Designing a small binder for a DUF4440 protein

A phenylalanine on one of the target's strands offers a binder a broad, oily ring to lean against, with other hydrophobic side chains nearby and polar ones beyond. The target is a DUF4440 domain-containing protein from Erysipelotrichales, possibly one domain of it.

Target sequence: MYNTLLQLEKDFFKISKITDIIWLNDTLHDDFKEIGSSGLVFNKQDTMKALSSLKSNKEIAIYNFEFLNLKLDCWMVHYVTKDKNEMTYRTSIWLKEDRLKIIFHQATKLNGQHTLNES

Starting binder, 67 residues: MTKEEKVKRYARKELENIYEAGKHLYKIARKYGLDSSFVDRLMEAQIKYALELLEEQLKQIKKGQEN

Structure prediction before any mutation:
């Protein structure tokens, strides 16, 4: 489960995956919500439109990846991403129905003093 | 708007975002039968991170003004 969830989170930073409309539609739960730093709540359709229009990969490294089983077939993941000098604490919730689907994502900006272990 | 007012505005917005996300997490917990205690712990961590960032940004602004 660790490697599976980690790869799924990595895939959301790969333009080859997020521009694959079939993969994106299958991986985002219909109830998906994302809370971004802009103050807007993005649903599945909003997210598909935003991600499918991206032009390039982000150079983002994932650190401190942890997961927690909340219930049978439900996991929460936590990790930190670093993009040059910006660090972001991220939380996602994944449900397994017919396959693993993300139902929630939130990003909170961090200061630069957190300890990082590569994942 | 001053640099100080700008960073305080961003911190307030982030706290509002944390609160709104918490409401959605409680709805998810109810809908999928999850123990909602994780929501409180997550929000506490996120609030701490947002306030730590604000403090660091204000400190950097004051350093720039002293020179």
């Amino acid at each position: 489960m660790y490697n599976t969830l980690l790869q799924l989170e990595k895939d959301f930073f790969k333009i080859s995956k997020i521009t694959d409309i079939i993969w994106l539609n299958d991986t985002l739960h219909d109830d998906f919500k994302e809370i971004g730093s802009s103050g807007l709540v993005f649903n599945k359709q909003d997210t598909m439109k935003a991600l499918s229009s991206l032009k390039s990969n982000k150079e983002i490294a994932i650190y401190n990846f942890e997961f927690l089983n909340l219930k049978l077939d439900c996991w929460m993941v936590h990790y930190v991403t670093k993009d040059k000098n910006e660090m972001t604490y991220r939380t996602s919730i994944w449900l397994k129905e017919d396959r693993l689907k993300i139902i929630f994502h939130q990003a909170t900006k961090l200061n630069g003093q957190h300890t990082l272990n590569e994942s | 708007m001053t640099k100080e007012e700008k960073v305080k505005r961003y911190a307030r917005k982030e706290l509002e975002n944390i609160y709104e996300a918490g409401k959605h997490l409680y709805k998810i917990a109810r809908k999928y039968g999850l123990d909602s205690s994780f929501v409180d712990r997550l929000m506490e961590a996120q609030i701490k991170y947002a306030l730590e960032l604000l403090e660091e940004q204000l400190k950097q602004i004051k350093k720039g003004q002293e020179n």

The binder lays two helices and their connecting loop against the site. Every structure and outcome here comes from a model's prediction, and none from an experiment. Each variant is made from and compared with the parent, the best design so far. Residues are the binder's unless marked as the target's.

1. What do A21R and I28V do to helix 1? A21 sits against target I35, F104 and Q106, and I28 against target I103 and F104. Prediction: the variant is a much poorer predicted binder, with no reliable placement on the target. Arginine may not fit alanine's small space, and valine shortens a hydrophobic contact, but either could be responsible.

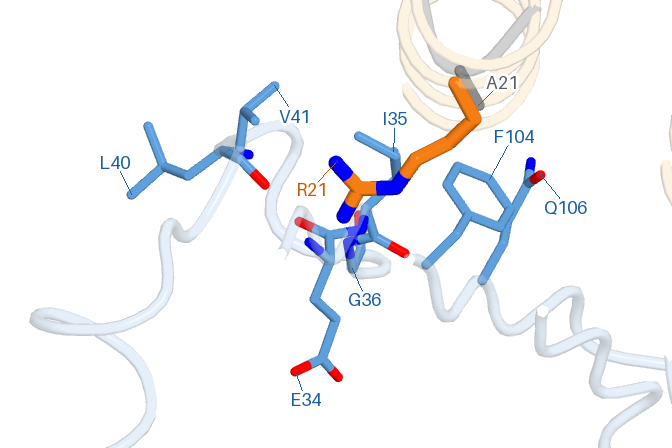
A21R, overlaid on the parent's pose near target I35, F104 and Q106, with the old side chain gray, the new one orange and target residues blue. Each close-up shows one of several predicted models, with close polar atoms joined by dashes; the text follows the consensus of the predictions, so the two can differ.

2. How do G33Y and F38M fare? G33, in the loop, grazes target K71, while F38, on helix 2, rests on target L70, M76 and I93. Prediction: a far weaker binder is expected, and its position is uncertain. Flexible methionine may fill this hydrophobic patch less well than a ring, or tyrosine may strain the loop.

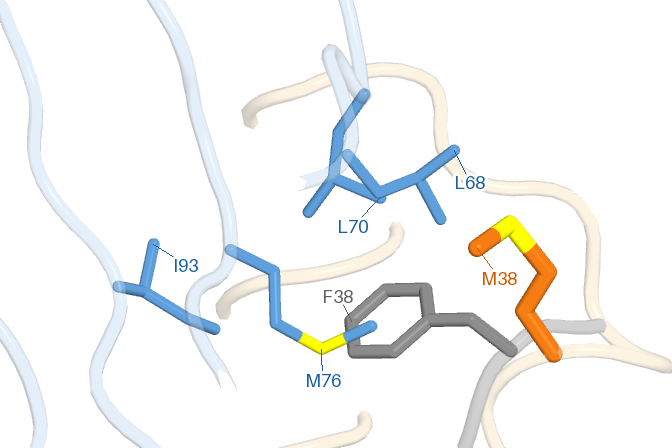
F38M, overlaid on the parent's pose near target L70, M76 and I93.

3. What follows from G33E with E52S? G33 only brushes target K71, as E52 on helix 2 does target N111 and H114. Prediction: this is a poorer predicted binder. E33 forms no salt bridge with target K71, and S52 has no lasting contact. L42, Y49 and L53 lose some packing, suggesting that helix 2 sits less snugly.

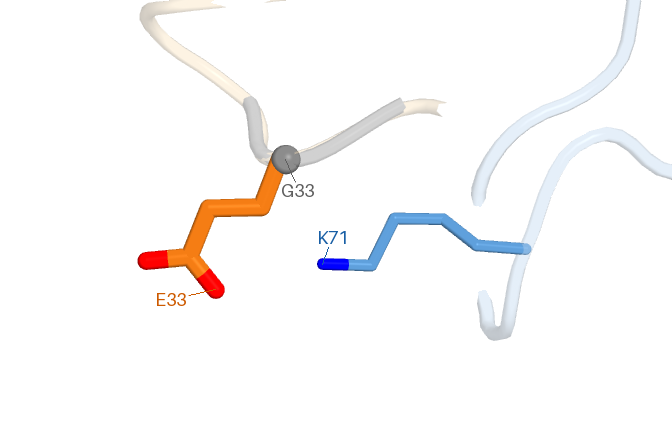
G33E beside target K71.

4. What about E14D and Q46L? E14, on helix 1, skims target S37 and A107 to K109, while Q46, on helix 2, hydrogen-bonds to target Q106. Prediction: the variant is expected to be a much weaker binder and finds no dependable pose. Leucine cannot make that hydrogen bond, a plausible cause, though aspartate also suits helices less than glutamate.

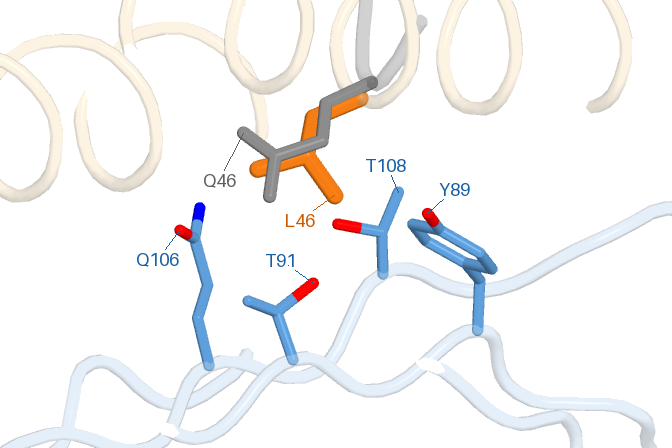
Q46L, overlaid on the parent's pose near target Y89, T91, Q106 and T108.

5. How does helix 2 respond to F38H and L42F? F38 covers target L70, M76 and I93, and L42 touches target T91. Prediction: the result is a far poorer predicted binder, without a trustworthy pose. Histidine brings polarity to an oily patch, and phenylalanine may crowd position 42.

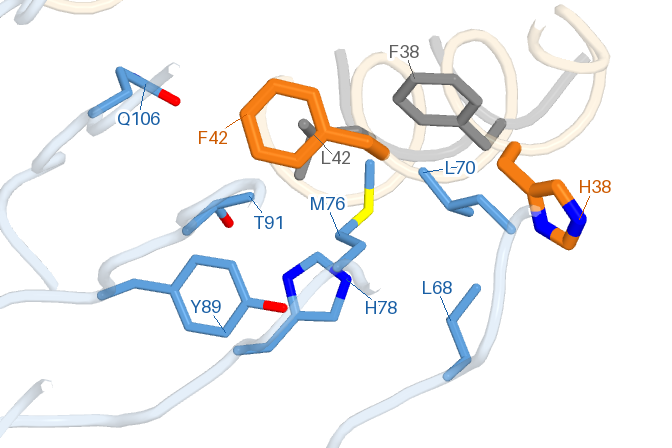
L42F and F38H near target L70, M76, T91 and Q106.

6. What happens with E20K and Q46H? E20, on helix 1, has no consistent partner, and Q46 bonds to target Q106. Prediction: the variant is a better predicted binder and becomes the parent. H46 packs against target Y89, Q106 and T108 and hydrogen-bonds to target T91 and T108, while K20 just reaches target G39. A ring that both packs and bonds probably suits this polar area, although the swaps are not tested separately.

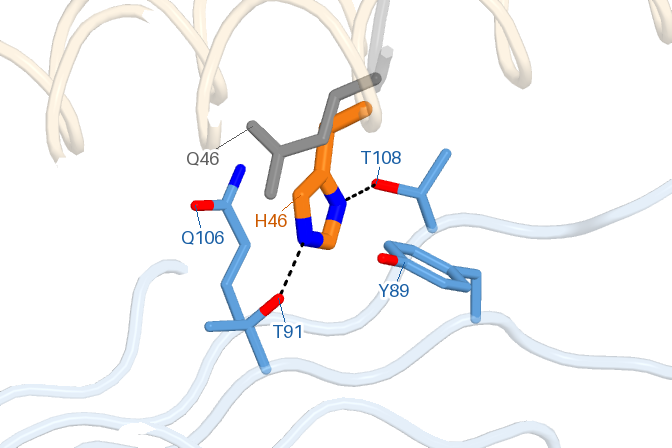
Q46H among target Y89, T91, Q106 and T108.

7. Where do K20H and F38Y lead? K20 grazes target G39, and F38 lies on target L70, M76 and I93. Prediction: a weaker binder is expected. H20 has no steady contact, and Y38 leaves target M76 and I93, packing on target L68 and L70. Its hydroxyl may be unwelcome in the hydrophobic patch.

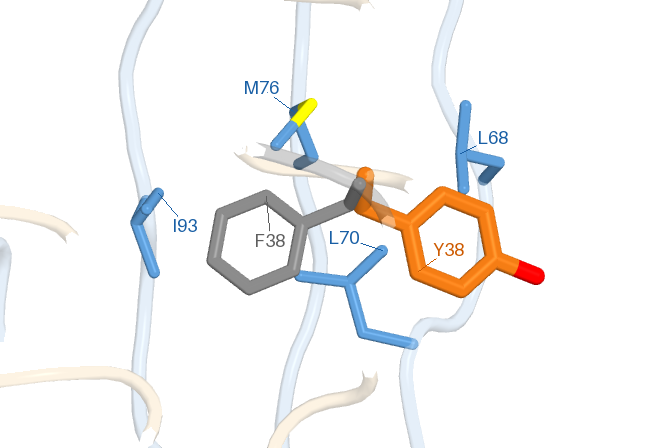
F38Y with target L68, L70, M76 and I93.

8. What do H46L and E56K change? H46 meets target Y89, T91, Q106 and T108, and E56, further along helix 2, touches target N111. Prediction: this is a much poorer predicted binder, with no convincing placement. Both variants carrying L46 fare badly, hinting that the position needs a polar group, though the charge reversal near target K109 could also matter.

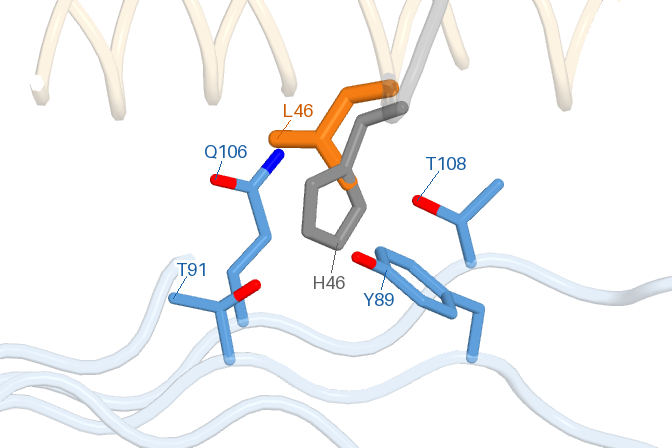
H46L, overlaid on the parent's pose near target Y89, T91, Q106 and T108.

9. How do E14Q and I28E compare with the parent? E14 lightly touches target S37 and A107 to K109, and I28 leans on target I103. Prediction: the variant is expected to be a weaker binder. Q14 gains a hydrogen bond to the backbone of target S37, but E28 makes no lasting contact. Trading hydrophobic packing for a charge likely outweighs the new bond.

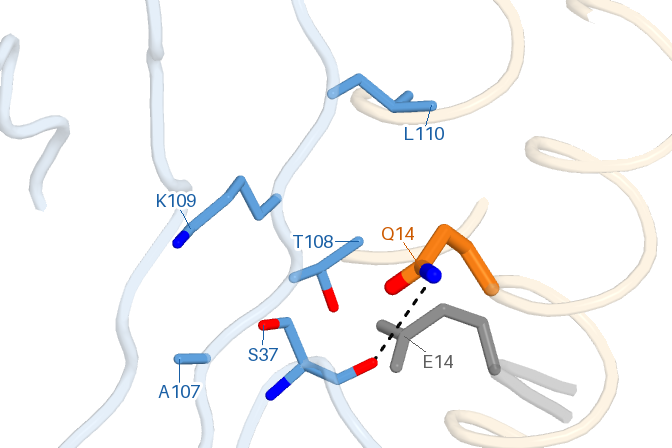
E14Q near target S37, T108 and K109.

10. What comes of E14P and L53E? E14 sits loosely by target S37 and K109, while L53, on helix 2, packs against target K109 and N111. Prediction: the pair gives a far poorer predicted binder. Yet E53 keeps that packing and adds a salt bridge to target K109 and a hydrogen bond to target N111. P14 has no steady contact and may disrupt helix 1, since proline lacks the backbone NH that helices use.

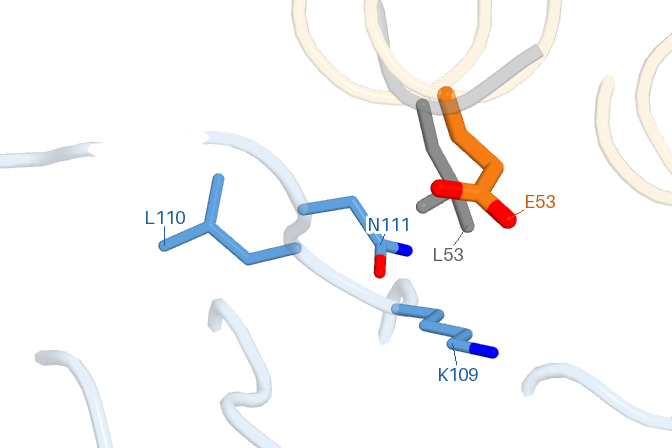
L53E beside target K109, L110 and N111.

11. What if Y10F and Y32F remove the hydroxyls from these helix 1 tyrosines? Y10 grazes target K109. Y32 hydrogen-bonds to target H29 and D31, makes a backbone bond with target K71, and packs on target L95 and I103. Prediction: an about equally strong binder is expected, and the parent stays. F32 keeps the packing and backbone bond, while F10 settles against target K109. The lost hydrogen bonds may be worth little, or may be offset.

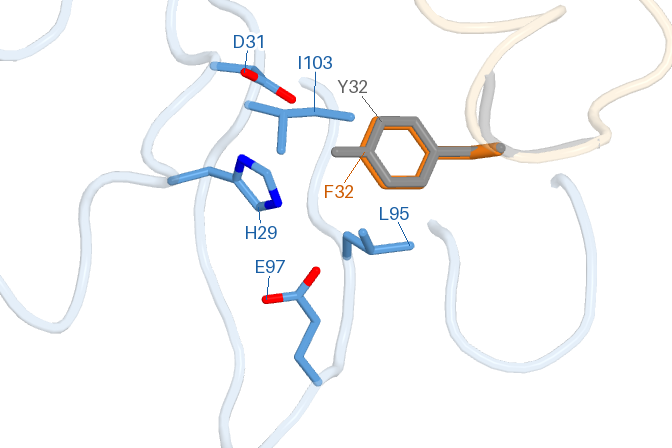
Y32F among target H29, D31, L95 and I103.

12. What is the effect of L34F and E56P? L34, in the loop, contacts target K71 and C74, and E56 contacts target N111. Prediction: the variant is a much poorer predicted binder and cannot be placed with confidence. The ring may be too bulky there, or proline may bend helix 2.

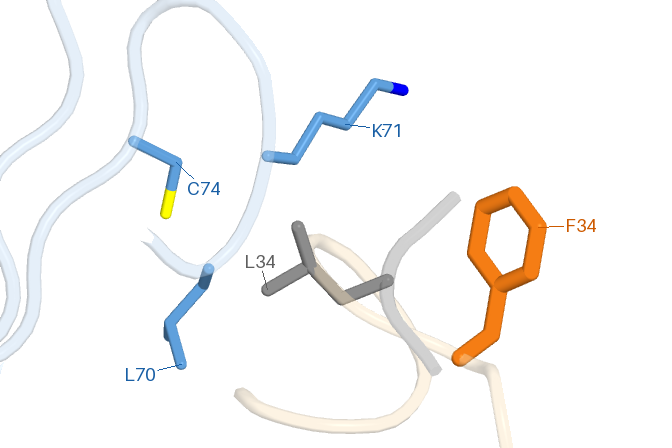
L34F, overlaid on the parent's pose near target L70, K71 and C74.

13. How does G33E fare alongside L53H? G33 brushes target K71, and L53 rests on target K109 and N111. Prediction: this predicted binder is about level with the parent, which is kept. E33 still only grazes target K71, and H53 packs on target K109 and L110. Both positions seem to allow some variety, so E52S may explain the loss in variant 3.

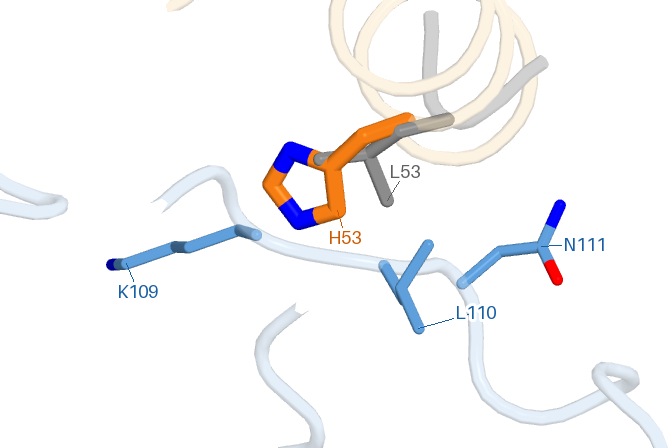
L53H beside target K109, L110 and N111.

14. What do H24V and H46Q do together? H24, on helix 1, touches target K33 and F104, while H46 engages target Y89, T91, Q106 and T108. Prediction: the variant is expected to be neither a stronger nor a weaker binder, and is not kept. V24 adds target V41 to its contacts, while Q46 bonds only to target Q106. A gain at 24 may cancel a loss at 46.

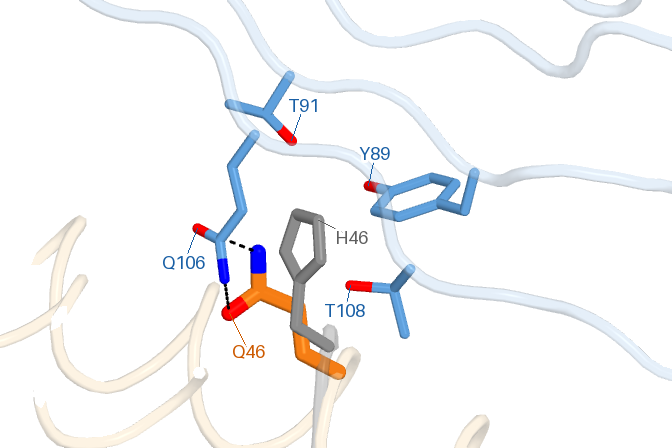
H46Q among target Y89, T91, Q106 and T108.

15. What about E14F with Y32T? E14 skims target S37 and A107 to K109, and Y32 engages target H29, D31, K71, L95 and I103. Prediction: a much weaker binder is expected. The pose shifts: F14 meets target T108, T32 has no steady contact, and F38 leaves target M76 and I93. The new ring may pull the binder askew, or branched threonine may disturb the end of helix 1.

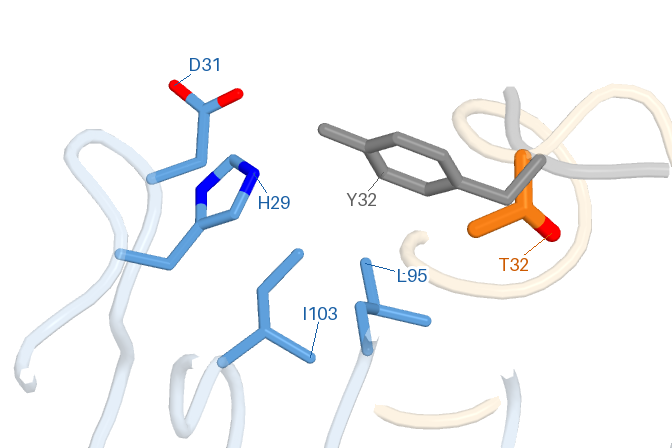
Y32T near target H29, D31, L95 and I103.

16. What happens when H24I and L34I bring in isoleucines? H24 lies against target K33 and F104, and L34 against target K71 and C74. Prediction: this is a better predicted binder, and it becomes the parent. Both keep their contacts, with I24 adding target I35 and V41, and I34 adding target L70. Fuller hydrophobic packing is the likely reason, though neither swap can be credited alone.

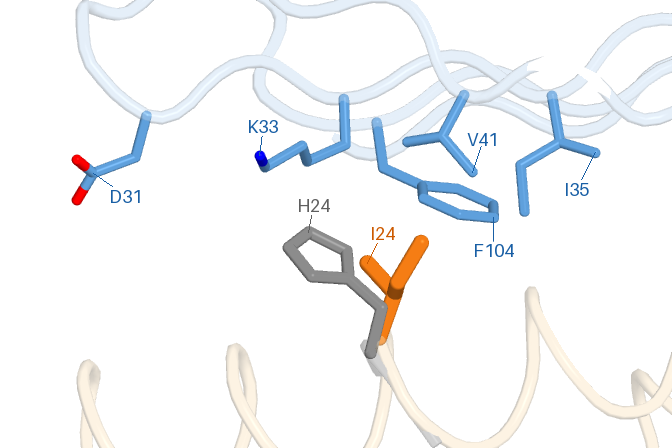
H24I with target K33, I35, V41 and F104.

17. How do the larger side chains of A21V and L25F fare in helix 1? A21 touches target F104 and Q106, and L25 touches target I93 and F104. Prediction: the variant is expected to be a far weaker binder. V21 trades target F104 for I35, and F25 adds target M76, but F38 loses target I93. The added bulk probably crowds an already filled space.

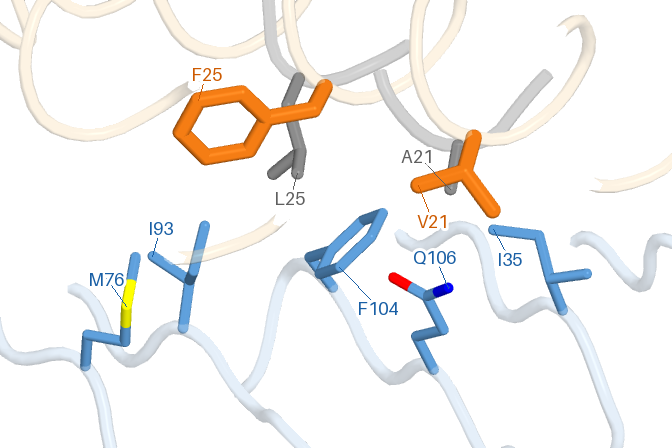
A21V and L25F near target I35, M76, I93, F104 and Q106.

18. What do L42N and A45R do on helix 2? L42 packs against target T91, and A45 scarcely reaches target Y89. Prediction: a stronger binder is expected, and the variant becomes the parent. N42 hydrogen-bonds to target T91 and Q106. R45 forms a salt bridge with target E66, and both packs against and hydrogen-bonds to target H78 and Y89. Together they appear to satisfy polar groups that leucine and alanine cannot.

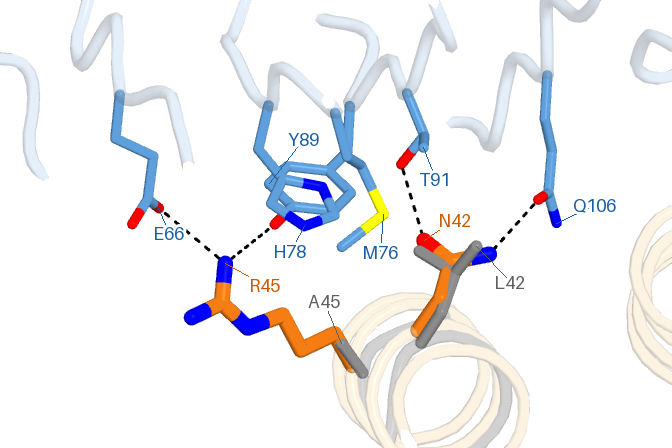
L42N and A45R with target E66, H78, Y89, T91 and Q106.

19. What follows when N17A and Y32A trim helix 1? N17 hydrogen-bonds to the backbone of target G36 and S37, and Y32 engages target D31, K71, L95 and I103. Prediction: the variant is a comparable predicted binder, so the parent stays. A17 packs on target I35, and A32 keeps only the backbone bond with target K71. The contacts do not explain why so much loss costs so little.

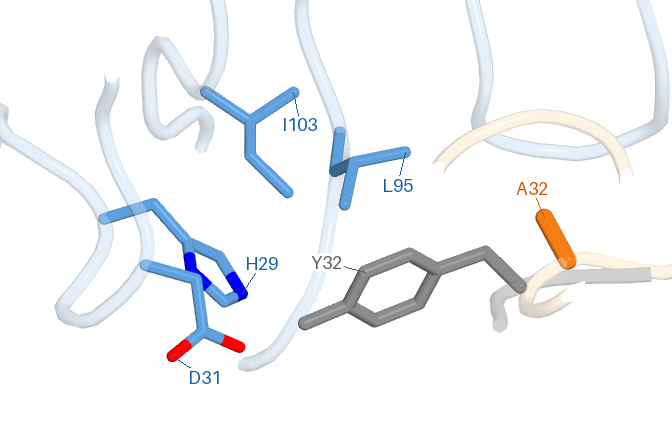
Y32A near target H29, D31, L95 and I103.

The best design is variant 18, which carries E20K, H24I, L34I, L42N, A45R and Q46H. It is a far better predicted binder than the start, and its interface is modelled with confidence.

Final sequence: MTKEEKVKRYARKELENIYKAGKILYKIARKYGIDSSFVDRNMERHIKYALELLEEQLKQIKKGQEN

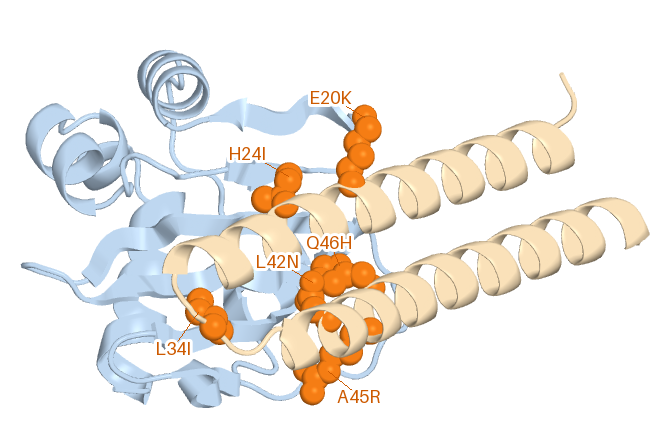
The final complex, with the target pale blue, the binder pale orange and the side chains that differ from the start as orange spheres.

The predictions favor a close hydrophobic fit around target F104, with a small residue at binder position 21 and aliphatic side chains at 24, 25 and 28. Isoleucine at 34 and phenylalanine at 38 extend that fit over target L70, M76 and I93. Facing target E66, H78, Y89, T91, Q106 and T108, they favor polar partners: asparagine at 42, arginine at 45 and histidine at 46. Y49 and L53 complete the contact along helix 2, while the tyrosine at 32 seems replaceable.

Because swaps come in pairs, the cautions are inferences. The predictions argue against extra bulk at 21, 25, 34 and 42, charge at 28, replacing the phenylalanine at 38, leucine at 46, and proline within either helix.